Researcher: The starting design is an 83-residue minibinder against the copper homeostasis protein cutC homolog from Actinomycetes.

Target: MTQGAKATLLEVIALGPRDAEHAEEGGADRLELVTDIASDGLTPPDSVVEAVLEATELPVRVMLRDEDSFKPRDLATLKDTAKRLADVGAREFVFGFLTEDGEVDLDACHALADVLPGLKWTFHRAVDHARDVLAAHAALLELGCDTVLTAGHAGGVAAGADLLRKLAVREAGPRVLVGGGLRAEQIPSLREAGLDAFHVGSGVRTAGWDEPVDVAAVRRWAGLLA

Starting binder: MSRRGSLRERTLDALEAFLKALGGSDFKKESAITDLSALYEEAVAEGTPESPELAEKIEAAIDNIDPDSPAKAELEQYLRENR

The predicted pose of the binder on its target:
């Protein structure tokens, strides 16, 4: 069994092409590409997207988020950006919106997904900030996202473990990508529960976010999933 | 990569930062949890007389404290007494 048949998935957050190279060297399976990590990730510039796509053979999911909130600042501009990024080679995306009432914003999500027909996308951790997180996960069945990034709780994976176990055994829905304060020692119990996709940011940044992804840290995480 | 302070001092600093992060963004919470997790691994590996207490405090913080938890006040008291 070679890496092409791997049963588990390790996604690493990248900020640029050097991170992409380091994550790939370490054994990550996919990248989430963002800028402005202090805002929880915003849409990166076109030039960064192009450089990352050139630097790695890994799948790259590009953030579509224009404001430090779970509402679009300008949905029309985001749709134009999504089309432009797809034209330069982006094939997978990350987005997710909530209404003012804390429910999944089906209209905004459909509007953005409609300009990306047939392309894969992740509904991000906005789901953890819904008024009712379990109900929000059910609402995602109305969307075409193939993946949902969730900790199960706004406070992170430790707080969300019970909900994550429920998601692991559900009959329908996007693939559950576990992330949000995820610690390496949590992996064995999450895998035993049936979760098979994991997302890491700070955990592979042993020298902080101002330094590149740490290849050795990625190898450690990848080894836990082998 | 140079680390400043003893394991105890760095752990107390990280626990304080974690408390401040509880009301913050996902990024701030994740960063604080990551820092505590690294210190937990160090405490478990070190084996000094104080290491079990430090590891226990880290686990309790990550597992039991949220913005509205009464355990928050208990950790605040611990930090005042041990600074």
């Amino acid at each position: 069994m070679t890496q092409g048949a791997k049963a588990t998935l390790l996604e690493v957050i990248a900020l640029g092409p050097r991170d992409a190279e380091h994550a790939e060297e370490g054994g990550a399976d996919r990248l989430e590409l963002v800028t402005d990590i202090a805002s929880d990730g915003l849409t990166p510039p076109d030039s960064v997207v192009e450089a990352v796509l050139e630097a790695t053979e890994l799948p790259v999911r590009v953030m579509l988020r224009d404001e430090d909130s779970f509402k679009p600042r300008d949905l029309a501009t985001l749709k134009d950006t999504a089309k432009r990024l797809a034209d330069v080679g982006a094939r997978e995306f990350v987005f997710g919106f909530l209404t003012e009432d804390g429910e999944v914003d089906l209209d905004a999500c459909h509007a953005l997904a409609d300009v990306l027909p047939g392309l894969k996308w992740t509904f991000h951790r906005a789901v953890d900030h819904a008024r009712d997180v379990l109900a929000a996960h059910a609402a995602l069945l109305e969307l075409g996202c193939d993946t949902v990034l969730t900790a199960g709780h706004a406070g992170g994976v430790a707080a969300g473990a019970d909900l994550l176990r429920k998601l692991a055994v559900r009959e329908a829905g996007p693939r559950v990508l576990v992330g949000g304060g995820l610690r390496a020692e949590q992996i064995p119990s999450l895998r035993e529960a049936g979760l098979d996709a994991f997302h890491v940011g700070s955990g592979v940044r042993t020298a902080g976010w101002d330094e590149p992804v740490d290849v050795a840290a990625v190898r450690r995480w990848a080894g836990l999933l082998a | 990569m140079s680390r400043r302070g003893s394991l105890r001092e760095r752990t107390l600093d990280a626990l304080e930062a974690f408390l401040k992060a509880l009301g913050g963004s996902d990024f701030k919470k994740e960063s604080a949890i990551t820092d505590l997790s690294a210190l937990y691994e160090e405490a478990v590996a070190e084996g000094t007389p104080e290491s079990p207490e430090l590891a226990e405090k880290i686990e309790a913080a990550i597992d039991n404290i949220d913005p509205d938890s009464p355990a928050k006040a208990e950790l605040e008291q611990y930090l005042r007494e041990n600074r």

How does it sit?

Modeller: The structures and binding outcomes here are all computed, not measured. On the binder's second helix, D26 pairs with target R125, F27 rests against target I37, A38 and W209, and K29, E30, I33 and T34 meet target loops. From the third helix, I62 and D63 reach target R183.

Researcher: What does D26E+E30A+E41L do?

Modeller: Binder D26 engages target R125 and H129, E30 hydrogen-bonds to the target's S202 backbone, and E41 lies near target E185, a like charge. The mutant scores far below the start, our baseline, and has no reliable pose. The three effects cannot be separated here.

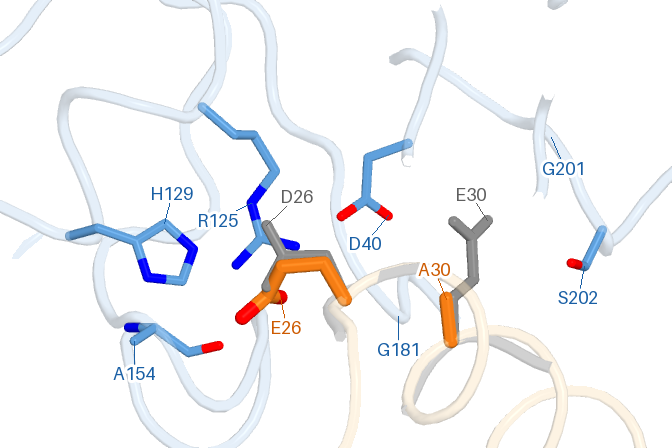
D26E+E30A overlaid on the earlier pose, with old side chains gray, new ones orange and target residues, including R125, H129 and S202, blue. Each close-up shows one of several predicted models, with close polar atoms joined by dashes; some don't hold up in repeat predictions, and the text doesn't count them.

Researcher: And I33S?

Modeller: The isoleucine lies against target G181 and R183. Serine comes out far behind in the prediction, with no dependable placement. It is probably too small and polar to cover that patch.

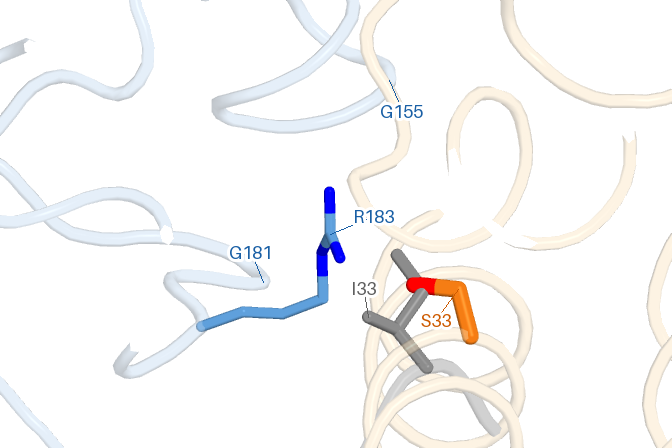
I33S overlaid on the earlier pose, by target G155, G181 and R183.

Researcher: What about K28E+K29Y+I62M?

Modeller: Binder K28 has no lasting contact, K29 hydrogen-bonds to the target's A154 backbone, and I62 leans on target R183. The calculation strongly disfavors this mutant and leaves its pose uncertain. Losing the lysine's hydrogen bond may contribute.

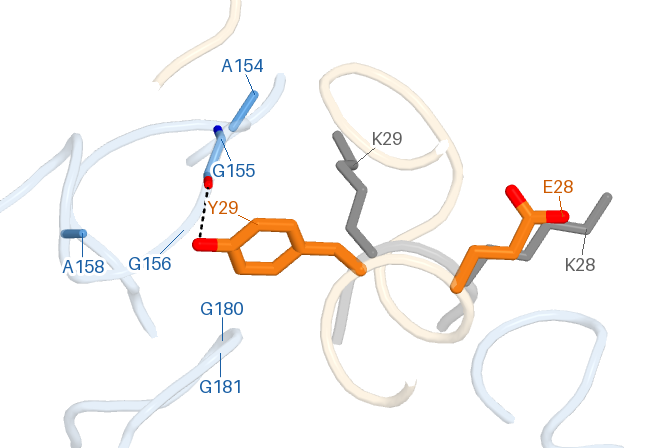
K28E+K29Y near target A154, G155 and G181.

Researcher: Binder A38 has no stable contact with the target. What happens with A38W?

Modeller: It scores far above the start and becomes the baseline. The tryptophan lies against target G203 and T206, while binder E30 and T34 gain hydrogen bonds to target S202. The broad ring likely reaches surface that alanine cannot, helping seat the helix.

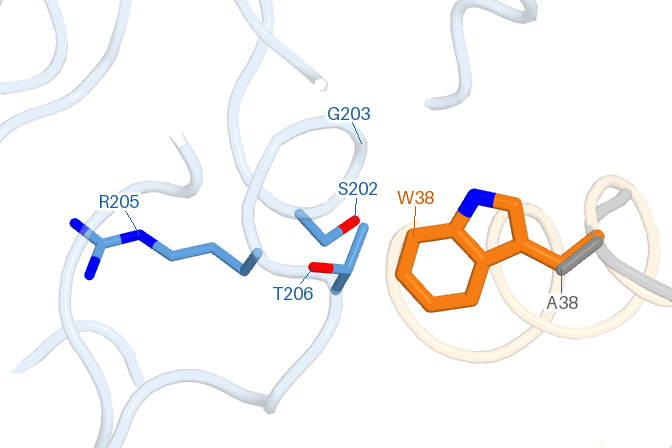
A38W beside target S202, G203, R205 and T206.

Researcher: From there, M1R+F27Q+W38D?

Modeller: Binder M1 has no regular partner, F27 covers target I37, A38 and W209, and W38 covers target G203 and T206. The mutant underperforms badly in silico, without a trustworthy pose. Trading two interface rings for polar groups plausibly costs packing, though no change is isolated.

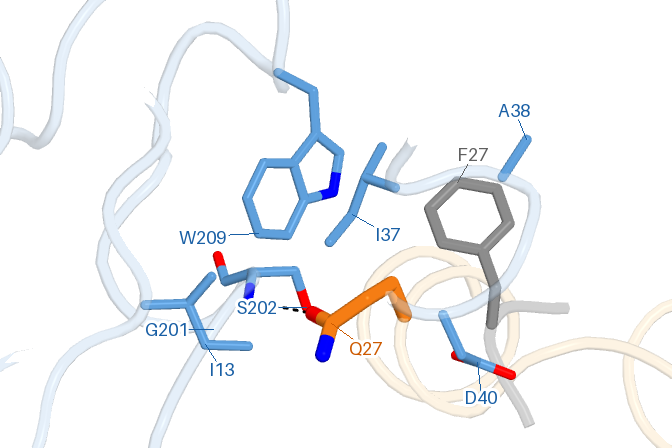
F27Q near target I37, A38, D40 and W209.

Researcher: How does T34S fare?

Modeller: The threonine touches and hydrogen-bonds to target S202. Serine scores below the baseline. It only grazes S202, and binder E30 trades its bond to that residue for contacts with target R125 and G180. Threonine's methyl may supply packing and orient the hydroxyl.

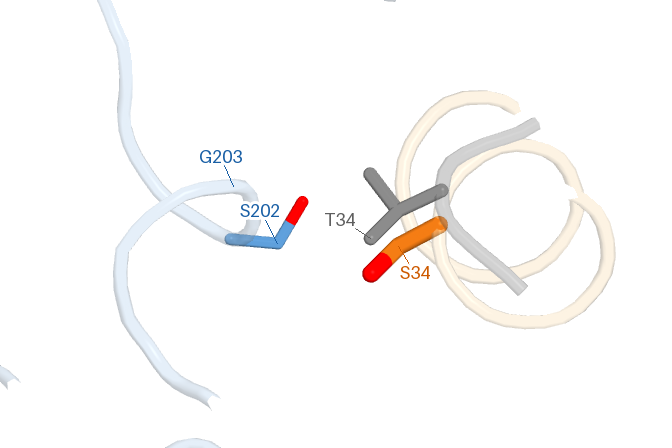
T34S beside target S202 and G203.

Researcher: And D26A?

Modeller: The aspartate forms a salt bridge with target R125 and a hydrogen bond to target H129, close to the target's acidic D40. Alanine is heavily disfavored by the calculation, with no settled pose. Those bonds apparently outweigh any repulsion from D40.

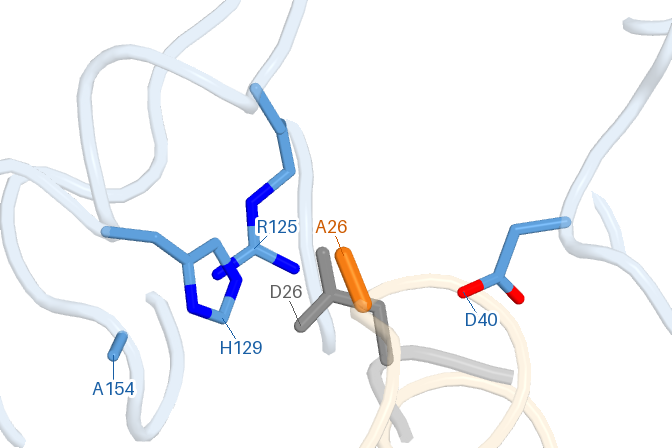
D26A among target D40, R125 and H129.

Researcher: What does I62M do alone, given that the isoleucine touches target R183?

Modeller: It scores about level with the baseline, so isoleucine stays. Methionine also rests on R183, suggesting that either hydrophobic side chain can cover the arginine.

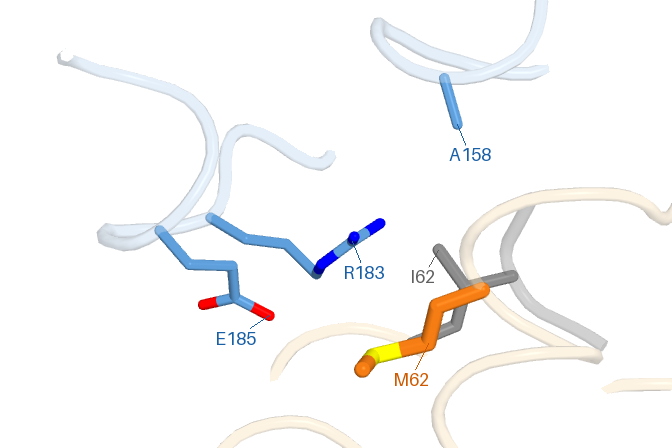
I62M near target A158, R183 and E185.

Researcher: What about E30K+E41Y+I62L?

Modeller: Binder E30 hydrogen-bonds to target G181 and S202, E41 pairs with target R220 near E185, and I62 touches target R183. This mutant comes out far behind in the prediction and cannot be placed reliably. A lysine near the target's positive R125 is one possible cause.

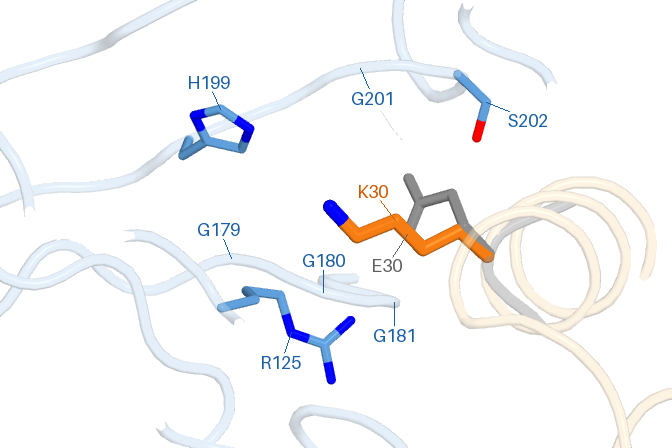
E30K overlaid on the earlier pose, by target R125, G181 and S202.

Researcher: And D26Y, replacing the partner of target R125 and H129?

Modeller: It scores far below the baseline, with its position unresolved. Tyrosine can hydrogen-bond, but it lacks the negative charge and may be too bulky.

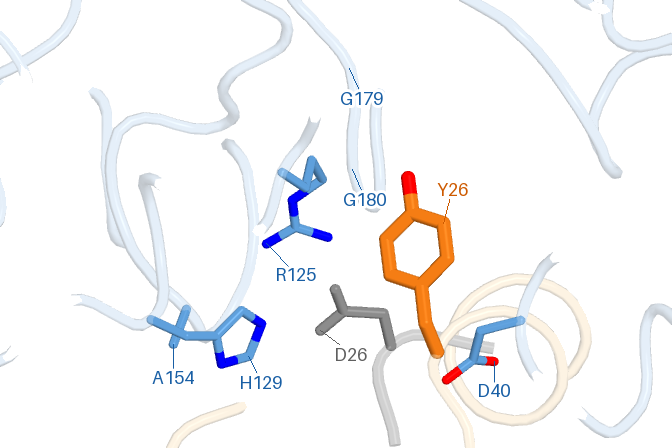
D26Y near target D40, R125 and H129.

Researcher: How about R8S+K29Q+T34S?

Modeller: Binder R8 makes no consistent contact, while K29 bonds to target A154 and T34 to target S202. The combination underperforms severely in silico and lacks a credible pose. T34S alone costs less, so the other changes probably add to the loss.

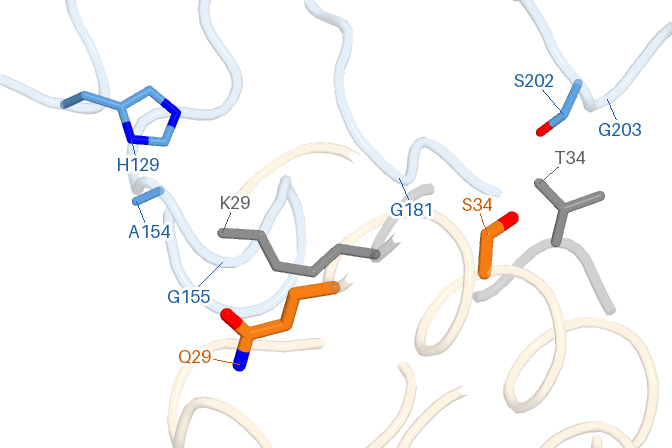
K29Q+T34S overlaid on the earlier pose, by target A154 and S202.

Researcher: What happens with F27L?

Modeller: The ring meets target I37, A38 and W209, and a backbone hydrogen bond links this position to target D40. Leucine roughly ties in the prediction and is not carried forward. It keeps I37 and that bond, losing A38 and W209. Added contacts, including bonds from binder S25 and D26 to target D40, may compensate.

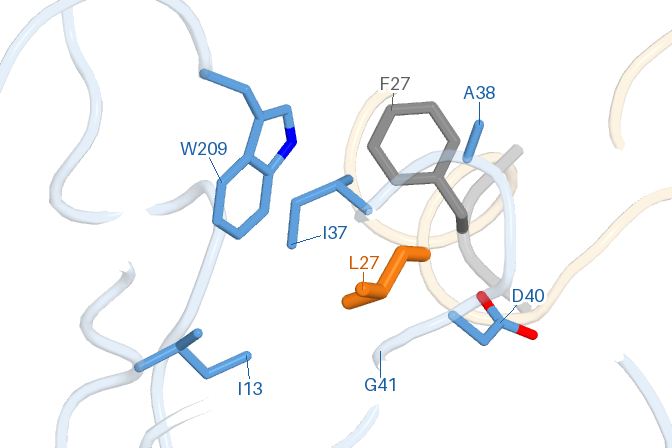
F27L beside target I37, A38, D40 and W209.

Researcher: And D26G+T34Y+I62E?

Modeller: Binder D26 holds target R125 and H129, T34 meets target S202, and I62 meets target R183. The calculation strongly disfavors the mutant and finds no convincing pose. Losing the aspartate could suffice, so this says little about the other changes.

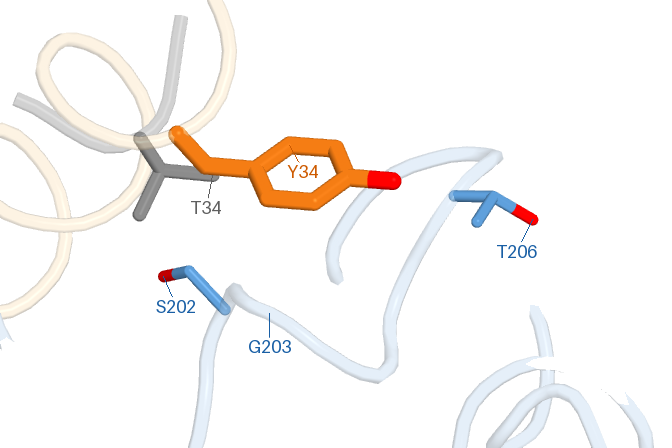
T34Y near target S202, G203 and T206.

Researcher: What about D26E alone, at that same contact with target R125 and H129?

Modeller: It comes out far behind in the prediction, with no secure placement. Glutamate keeps the charge but adds a methylene, so the site seems to need aspartate's exact reach.

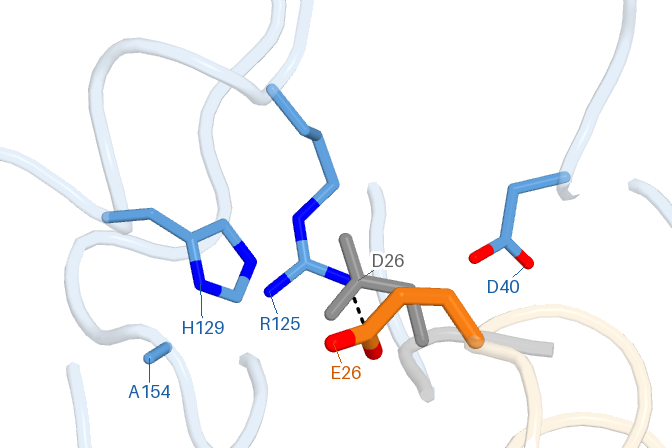
D26E among target D40, R125 and H129.

Researcher: How does K29T fare?

Modeller: The lysine bonds to the target's A154 backbone. Threonine scores far below it, leaving the pose in doubt. This short, branched side chain probably cannot span the gap and may suit the helix less.

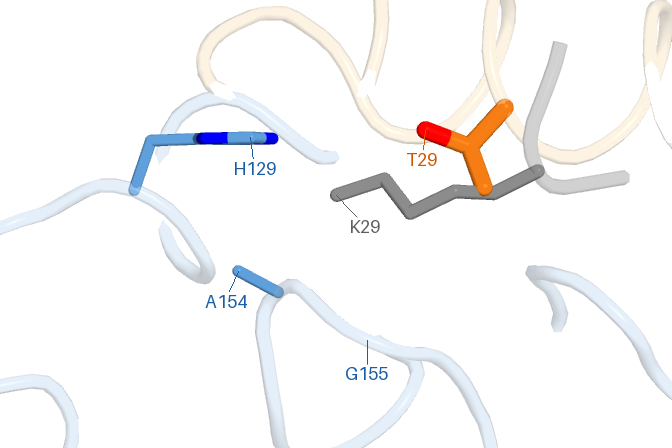
K29T near target H129, A154 and G155.

Researcher: And E30D?

Modeller: The glutamate hydrogen-bonds to target S202 and the backbone of target G181. Aspartate outperforms it in silico and joins the baseline. It keeps the G181 bond, nestles against target G180 and G181, and forms a salt bridge with target R125. The shorter acid likely fits this glycine-rich stretch more closely.

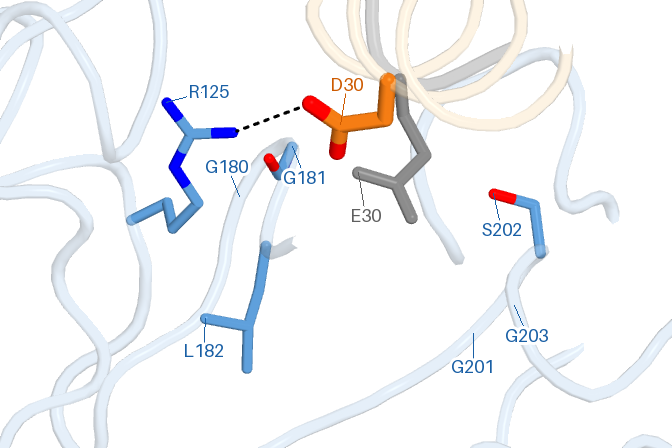
E30D beside target R125, G180, G181 and S202.

Researcher: What about P52L+E59K+I65P?

Modeller: None of the old residues touches the target consistently. The mutant is favored by the calculation and becomes the baseline. Binder P65 sits against target G155, A158 and A159, L52 stays unengaged, and K59 brings a like charge near target R183. Binder I62 gains a backbone hydrogen bond with R183 and D66 meets target H153, while binder S37 leaves R183 and E41 no longer sits near target E185. Proline's packing and rigidity may explain the gain, but no mutant isolates it.

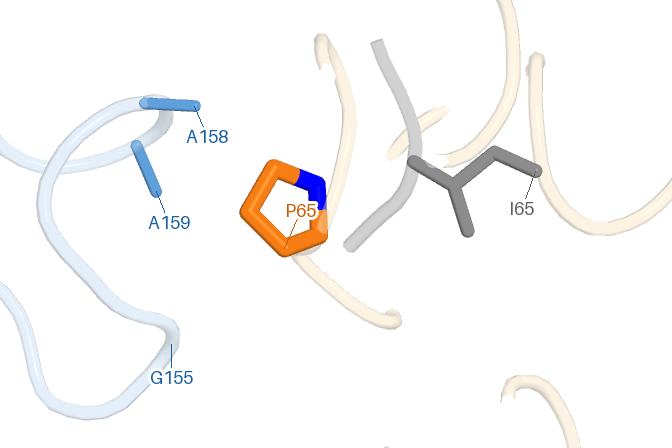
I65P by target G155, A158 and A159, with the old binder overlaid on the new pose.

Researcher: Which design is best overall?

Modeller: The one carrying E30D+A38W+P52L+E59K+I65P, which scores far above the start and has a confidently predicted interface.

Final binder: MSRRGSLRERTLDALEAFLKALGGSDFKKDSAITDLSWLYEEAVAEGTPESLELAEKIKAAIDNPDPDSPAKAELEQYLRENR

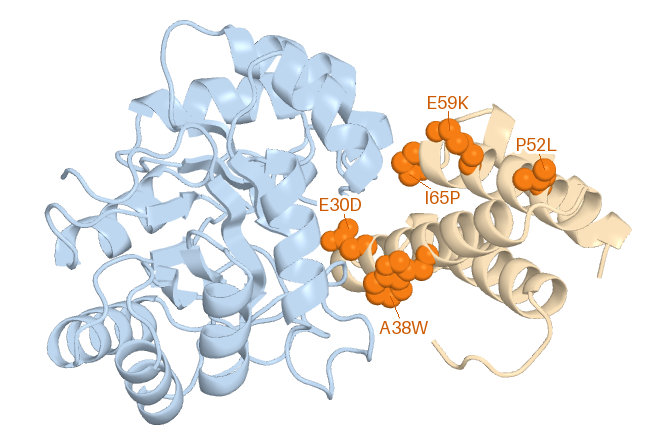
The final complex, with the target pale blue, the binder pale orange and side chains that differ from the start as orange spheres.

Researcher: So what does this target want from a binder?

Modeller: The predictions favor short acids at binder positions 26 and 30, both facing target R125, lysine at 29 for the target's A154 backbone, and threonine at 34 for target S202. They also favor hydrophobic cover: isoleucine at 33 on target G181 and R183, and tryptophan at 38 on target G203 and T206. Binder position 27 accepts phenylalanine or leucine, and 62 isoleucine or methionine. Proline at 65 looks useful, though only tested alongside other changes.

They disfavor removing, lengthening or enlarging the acid at 26, and shrinking 29, 33 or 34. Polar replacements at 27 and 38 and a positive charge at 30 also look best avoided, although that evidence comes only from combined changes.